Substitutions in a helical minibinder against 2-amino-4-hydroxy-6-hydroxymethyldihydropteridine diphosphokinase

An aspartate on a strand of the target, 2-amino-4-hydroxy-6-hydroxymethyldihydropteridine diphosphokinase, gave this site its character, placing a negative charge among valine and isoleucine side chains near a proline-histidine loop. The binder was a 63-residue helical miniprotein. Nothing was assayed, so every structure and binding effect here is a model's prediction.

Target sequence: MEPKVVEAYVGLGSNFGDRESFLQQAVSKLDSHPHISVIASSSIFETEPVGYLDQDSFLNMVIQMDTSLEPEPLLDTLLAIEKELGRTREIRWGPRTIDLDLLLYGRESINTPTLTVPHPRMTERAFVMVPLVELVHRSQDALFASLTEQLEKLEGKEGVTLWKKTQLLKESGLFAN

Starting binder: MRRLLRYMRGRARLFERTLARLEQAKAAGVDPEVVDAAIARAIRYHERFERWARRELRRLARQ

The predicted pose of the binder on its target:
């Protein structure tokens, strides 16, 4: 079976410690993987925490990447990076050094006991949709146009504010000029 | 051995797609110096991977 390269989108979040540093380390670990190439990143946005009122606000971003990994090995890679950066999933609503969520994997619909893609509830969450649509709003692709329309109708967007504008090499429309 | 060869083919296809994206960016008017630097980096990473993979193939062939 010949491997294929798939365009995937990963959501990143952090609400503990040096939040920007955790995001940067996660992106670097992904890009250094021999079967992943990070193509673009969204800006970093700040949102209010859900659950514990004493926590720092989240920083959230989305990356676009190419990968030759199948969905399950890709999920395993995301979980390994979370573990390397100190994330424990034992405490519900606890501090999160880093969260990595597979949002989209090409145009595939995946529903297994361990993996659901497109990520469940992503279209209900402004902290996912705002950075995701920032990456894809210029696309003529029907899925991305639909996500852009859904963001326009989504409540809670005002709680998601620009924290740091991306300046990343390829992201800022470098492929779209 | 078969798993390693499939792994190497996946890496090769990813490398080809990365180069294609960089060439498209250059054609679309992205600063040529930025694109050429990214191409050079992608080539260096691919060569590093190939050296590792050739060593691994030799190791497995001796088993």
């Amino acid at each position: 079976m010949e491997p294929k390269v798939v365009e995937a989108y990963v959501g990143l979040g952090s609400n503990f410690g040096d939040r920007e540093s955790f995001l940067q380390q996660a992106v670097s670990k992904l890009d250094s993987h021999p079967h992943i190439s990070v193509i673009a990143s969204s800006s970093i946005f700040e949102t209010e925490p859900v659950g514990y009122l004493d926590q720092d606000s989240f920083l959230n971003m989305v990356i676009q990447m190419d990968t030759s990994l199948e969905p399950e090995p890709l999920l395993d890679t995301l979980l390994a990076i979370e573990k390397e950066l100190g994330r424990t999933r034992e405490i519900r609503w606890g501090p999160r050094t880093i969260d990595l969520d597979l949002l989209l994997y090409g145009r595939e619909s995946i529903n297994t006991p361990t993996l659901t893609v497109p990520h469940p509830r992503m279209t209900e969450r402004a902290f996912v949709m705002v950075p995701l649509v920032e990456l894809v709003h210029r696309s003529q692709d029907a899925l991305f146009a639909s996500l852009t329309e859904q963001l326009e109708k989504l409540e809670g967007k005002e709680g998601v504010t620009l924290w740091k504008k991306t300046q990343l090499l390829k992201e800022s429309g470098l492929f779209a000029n | 051995m078969r798993r390693l060869l499939r792994y190497m083919r996946g890496r090769a296809r990813l490398f080809e797609r990365t180069l294609a994206r960089l060439e498209q960016a250059k054609a679309a008017g992205v600063d040529p110096e930025v694109v050429d630097a990214a191409i050079a980096r992608a080539i260096r990473y691919h060569e590093r991977f190939e050296r590792w993979a050739r060593r691994e193939l030799r190791r497995l062939a001796r088993q």

That aspartate, target Asp66, formed salt bridges with Arg17 and Arg21 on the binder's first helix, while binder Leu14 lay against target Val5, His35, Ile36, Ser37 and Asp66. From the second helix, Phe49 reached target Pro34. Each step made substitutions in the parent sequence, meaning the best binder so far, and was compared with it.

1. R6K changed a first-helix arginine that grazed target Met1 and Pro3. In the model, this left the binder about as sticky as before, and it was not kept. Lys6 only brushed target Pro3, suggesting a peripheral position, although binder Arg9 and Arg13 lost contacts nearby.

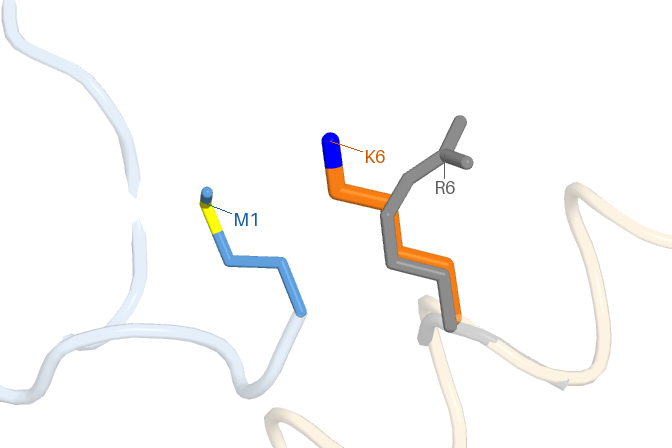
R6K beside target Met1, with the old side chain gray, the new one orange and the target blue. Here and below, any dashes link polar atoms that lie close in one sampled model; a bond that most other predictions lack is treated as absent in the text.

2. L22F/R41N changed a residue on each helix, neither in steady contact with the target. The predicted verdict was beneficial, and both were kept. The pose shifted, with Phe22 resting against target Ile39 and Asn41 hydrogen bonding to target Asp31. Either the added nonpolar contact or the new polar one could have helped.

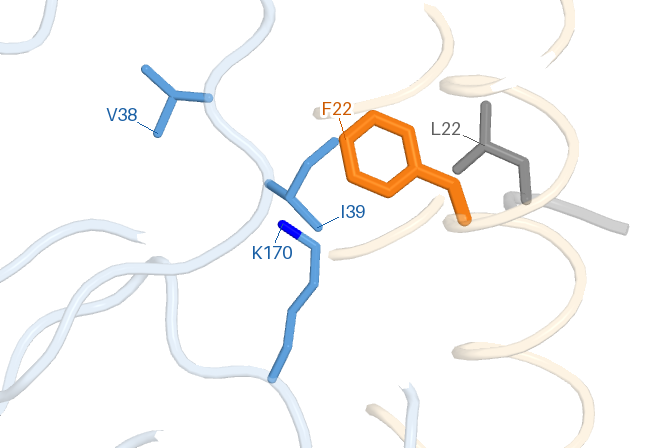
L22F with target Val38, Ile39 and Lys170.

3. G10A/Y45K replaced a first-helix glycine that skimmed target Pro3, His35 and Ser68, and a second-helix tyrosine lying against target Asp31 and Ser32. This binder was predicted to grip better and became the parent sequence. Ala10 met target Pro3, while Lys45 lay along target Pro34 and hydrogen bonded to the backbone of Asp31, His33 and Ile36. Alanine favors helices and lysine's amine suits backbone carbonyls, so both were plausible contributors.

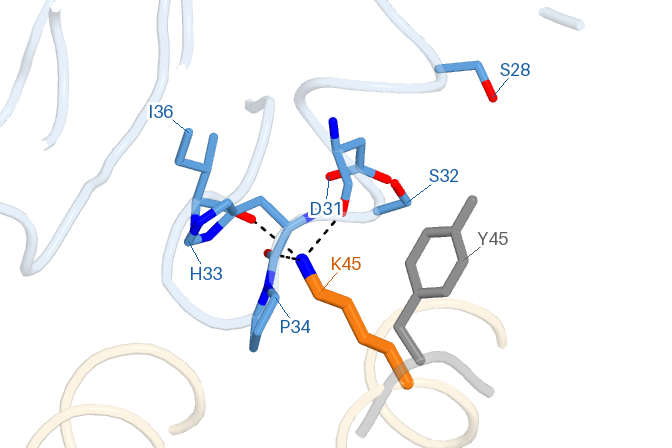
Y45K with target Asp31, Ser32, His33, Pro34 and Ile36.

4. Y7F removed the hydroxyl from a first-helix ring resting on target His35. Calculations indicated that this favored complex formation, and it was carried forward. Phe7 covered both target Pro34 and His35, and binder Arg11 regained its packing against that proline. The less polar ring may have settled more easily on the loop.

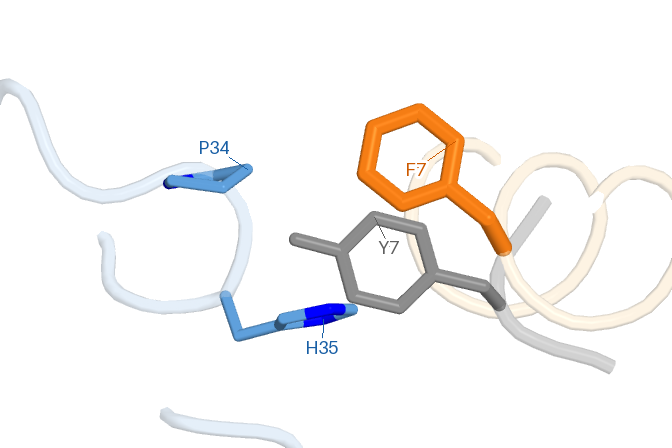
Y7F with target Pro34 and His35.

5. L14N/V34Y replaced the leucine seated against target His35, Ile36, Ser37 and Asp66, and a second-helix valine brushing target Gln167 and Lys170. According to the model, binding decreased sharply, and the pair was dropped. No reliable pose emerged. Burying a polar amide in place of leucine was a likely cost, though the bulky tyrosine could also have mattered.

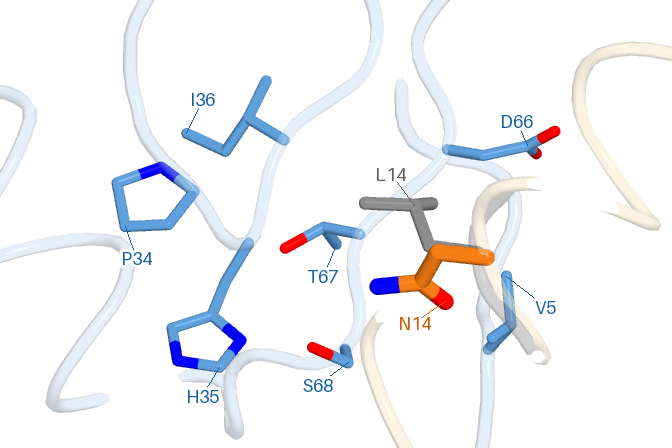
L14N laid onto the parent pose, with target His35, Ile36 and Asp66.

6. R21H/F22Y altered two residues contacting target Ile39, with the arginine also bridging to target Glu7 and Asp66. The pair rendered the modelled binder less sticky and was discarded. His21 kept the Ile39 contact and hydrogen bonded to Asp66, but the salt bridges vanished, and Tyr22 moved to target Phe175. Losing a positive charge beside these acids probably contributed.

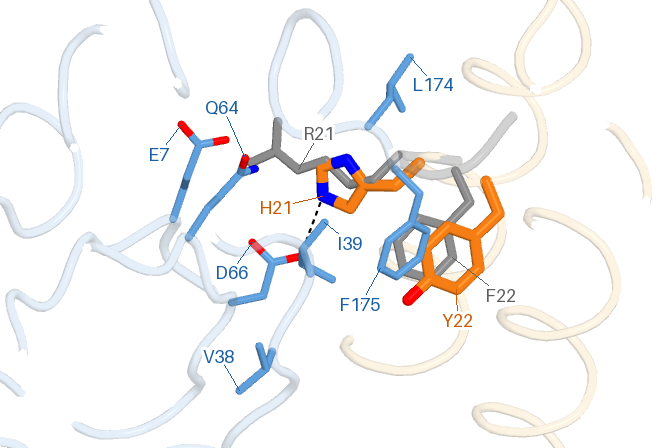
R21H/F22Y with target Glu7, Ile39, Asp66 and Phe175.

7. F22W/K45L changed the ring on target Ile39 and the lysine bonded to the backbone of target Asp31, His33 and Ile36. The computed verdict was severely detrimental, so the parent sequence stood. The binder could not be placed with confidence. Leucine's side chain cannot donate those hydrogen bonds, and tryptophan may have been too large.

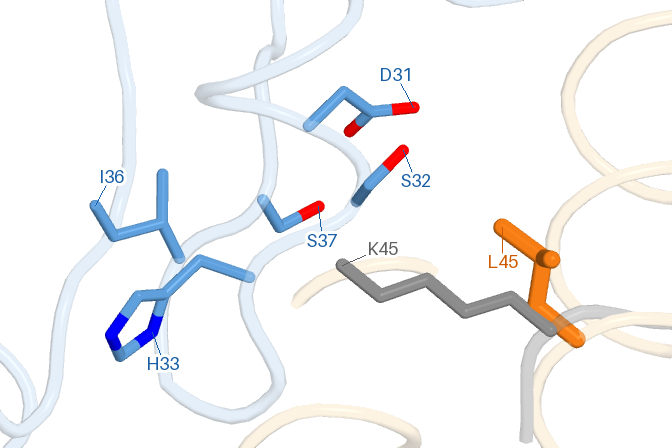
K45L laid onto the parent pose, with target Asp31, His33 and Ile36.

8. L14V/A25D shortened the leucine between the target's His35 loop and Asp66, and charged a first-helix position with no steady partner. This binder was expected to grip far worse and was set aside. Its pose was uncertain, but valine has less reach than leucine, and both new residues may have weakened the helix.

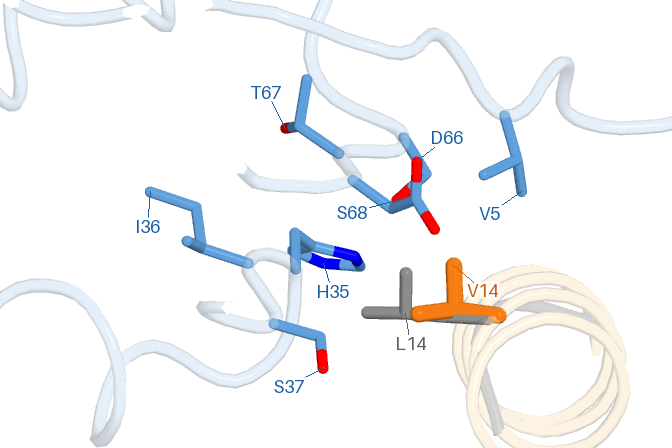
L14V laid onto the parent pose, with target His35, Ile36, Ser37 and Asp66.

9. L14A/F22W cut the same leucine back to a methyl group and enlarged the ring on target Ile39. Against the parent sequence, the computed outcome was strongly negative for binding, and neither was retained. With no dependable pose to inspect, a cavity at position 14 and crowding at 22 both remained possible.

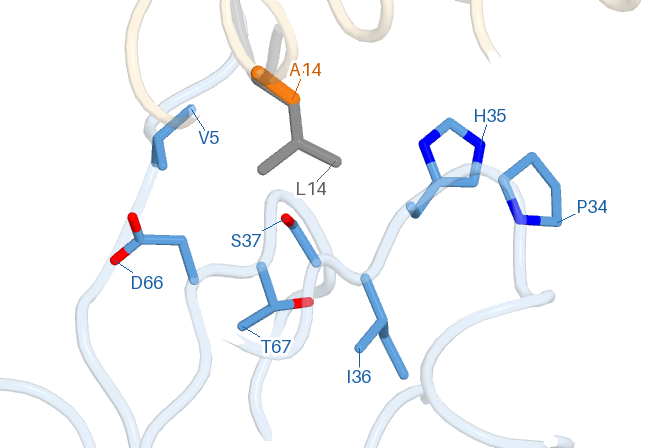
L14A laid onto the parent pose, with target Val5, His35, Ile36 and Asp66.

10. F7L/A37E replaced the ring on target Pro34 and His35, and a second-helix alanine without a lasting contact. Calculations indicated that this disfavored complex formation, and it was dropped. Leu7 kept only the His35 contact, while Glu37 grazed target Lys170. Reduced loop coverage or the added charge might have been responsible, but the contacts did not settle it.

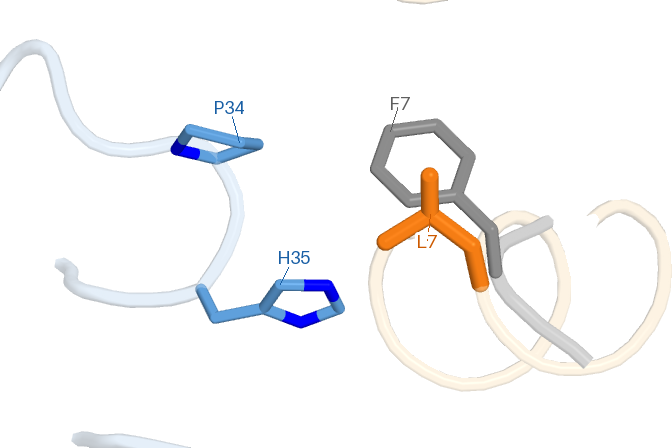
F7L with target Pro34 and His35.

11. L14H alone replaced the leucine against target His35, Ile36, Ser37 and Asp66. According to the model, binding fell steeply, so leucine stayed. No trustworthy pose was found. This substitution isolated position 14, suggesting that a flat, polar ring was a poor match for the space leucine filled.

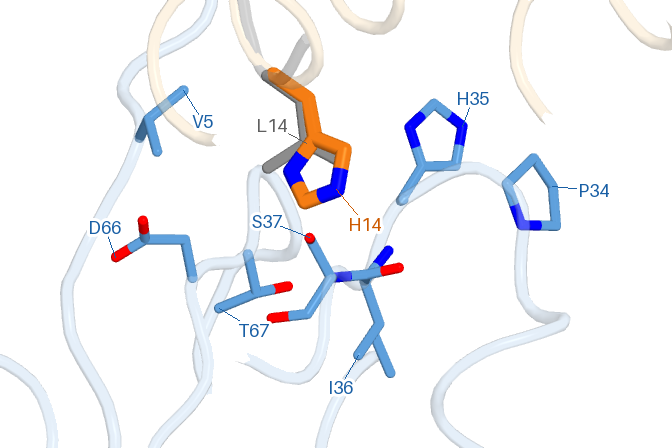
L14H laid onto the parent pose, with target His35, Ile36, Ser37 and Asp66.

12. R9W/L14Q changed a first-helix arginine lightly touching target Pro3, along with that same leucine. The pair made the binder far less sticky in the prediction and was rejected. Its placement was unresolved. Glutamine's amide probably suited this spot poorly, though tryptophan's share was unknown.

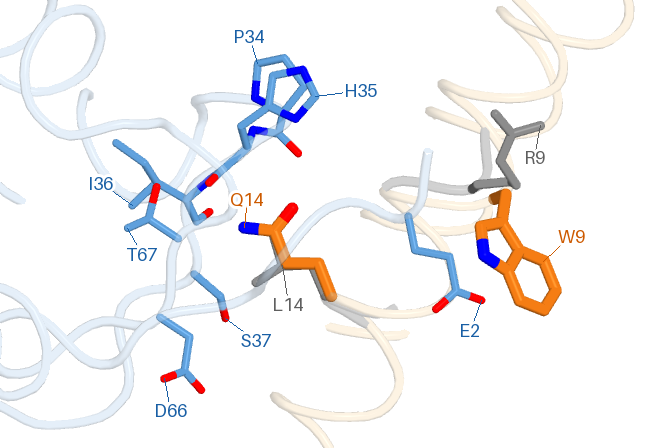
R9W/L14Q laid onto the parent pose, with target Glu2, His35, Ile36 and Asp66.

13. R21Q neutralized the arginine that paired with target Glu7 and Asp66 and leaned on Ile39. The predicted verdict was heavily detrimental, and arginine remained. The model found no convincing pose. Glutamine is shorter and cannot form salt bridges, which likely explained the loss.

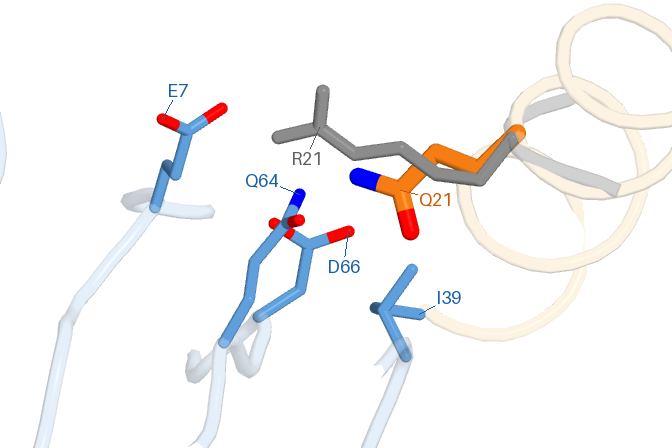
R21Q laid onto the parent pose, with target Glu7, Ile39, Gln64 and Asp66.

14. A25G/V34W changed an alanine with no steady contact and the valine skimming target Gln167 and Lys170. This binder was predicted to grip much worse and was not kept. No pose was reliable enough to show why. Glycine may have loosened the first helix, or tryptophan may have crowded the target's loop.

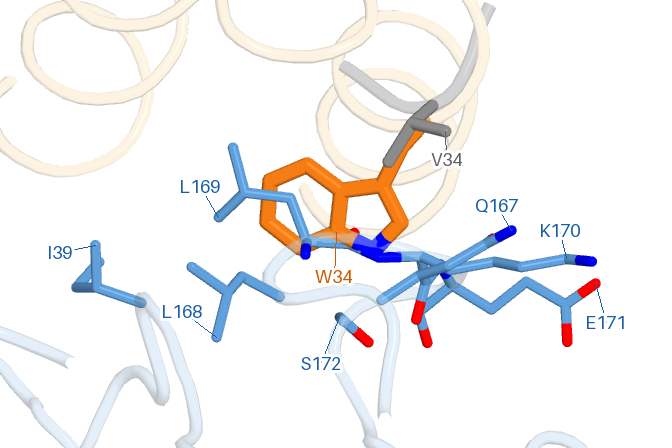
V34W laid onto the parent pose, with target Gln167, Leu168 and Lys170.

15. F7Q/A25L exchanged the ring on target Pro34 and His35 for an amide and enlarged the same alanine. The computed outcome was positive for binding, giving a new parent sequence. Gln7 only grazed target His35, Leu25 brushed target Ile39, and binder Arg17 regained a hydrogen bond to the backbone of target Val5. That bond had also returned in step 10, so the contacts explained little, although a ring at position 7 was evidently dispensable here.

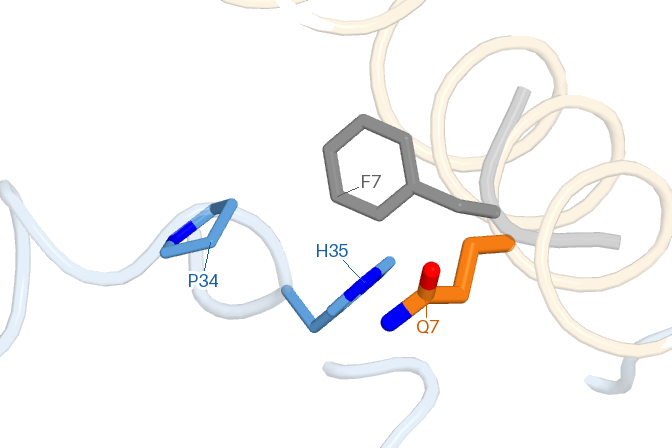
F7Q with target Pro34 and His35.

16. R21Q/V34I replaced the arginine bridging target Glu7 and Asp66, and the valine now resting on target Leu168. Calculations indicated that the pair disfavored complex formation, and it was dropped. Gln21 touched target Ile39 and hydrogen bonded to Asp66, while Ile34 contacted target Gln167 and Leu168. The added packing apparently could not offset the missing salt bridges.

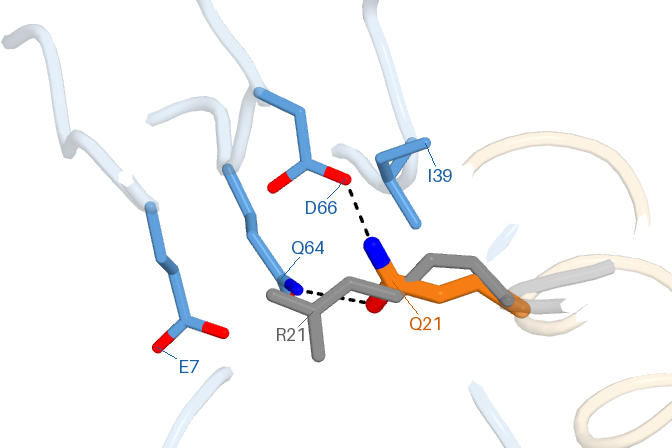
R21Q with target Glu7, Ile39, Gln64 and Asp66.

The best design came from step 15 and carried Y7Q/G10A/L22F/A25L/R41N/Y45K. It was predicted to bind far better than the starting binder, with a confidently modelled interface.

Final binder: MRRLLRQMRARARLFERTLARFEQLKAAGVDPEVVDAAIANAIRKHERFERWARRELRRLARQ

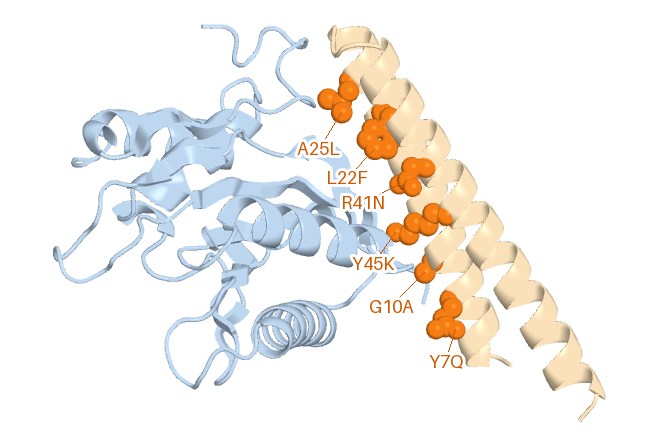
The final complex, with the target pale blue, the binder pale orange and side chains that differ from the start as orange spheres.

For this target, the predictions favored a first helix with Leu14 seated between the target's His35 loop and Asp66, and with long, positive side chains alongside it: Arg17 for target Asp66, and Arg21 for both Glu7 and Asp66. Around that core they favored Ala10 at target Pro3, Phe22 on target Ile39, Asn41 bonded to target Asp31, and Lys45 donating to the backbone around target His33, though these four arrived in pairs.

The predictions argued against polar or smaller residues at binder position 14, and against removing the charge at 21. Tryptophan at 9, 22 or 34, leucine at 45, and glycine or aspartate at 25 appeared only in unfavorable pairs, so the case against each was weaker.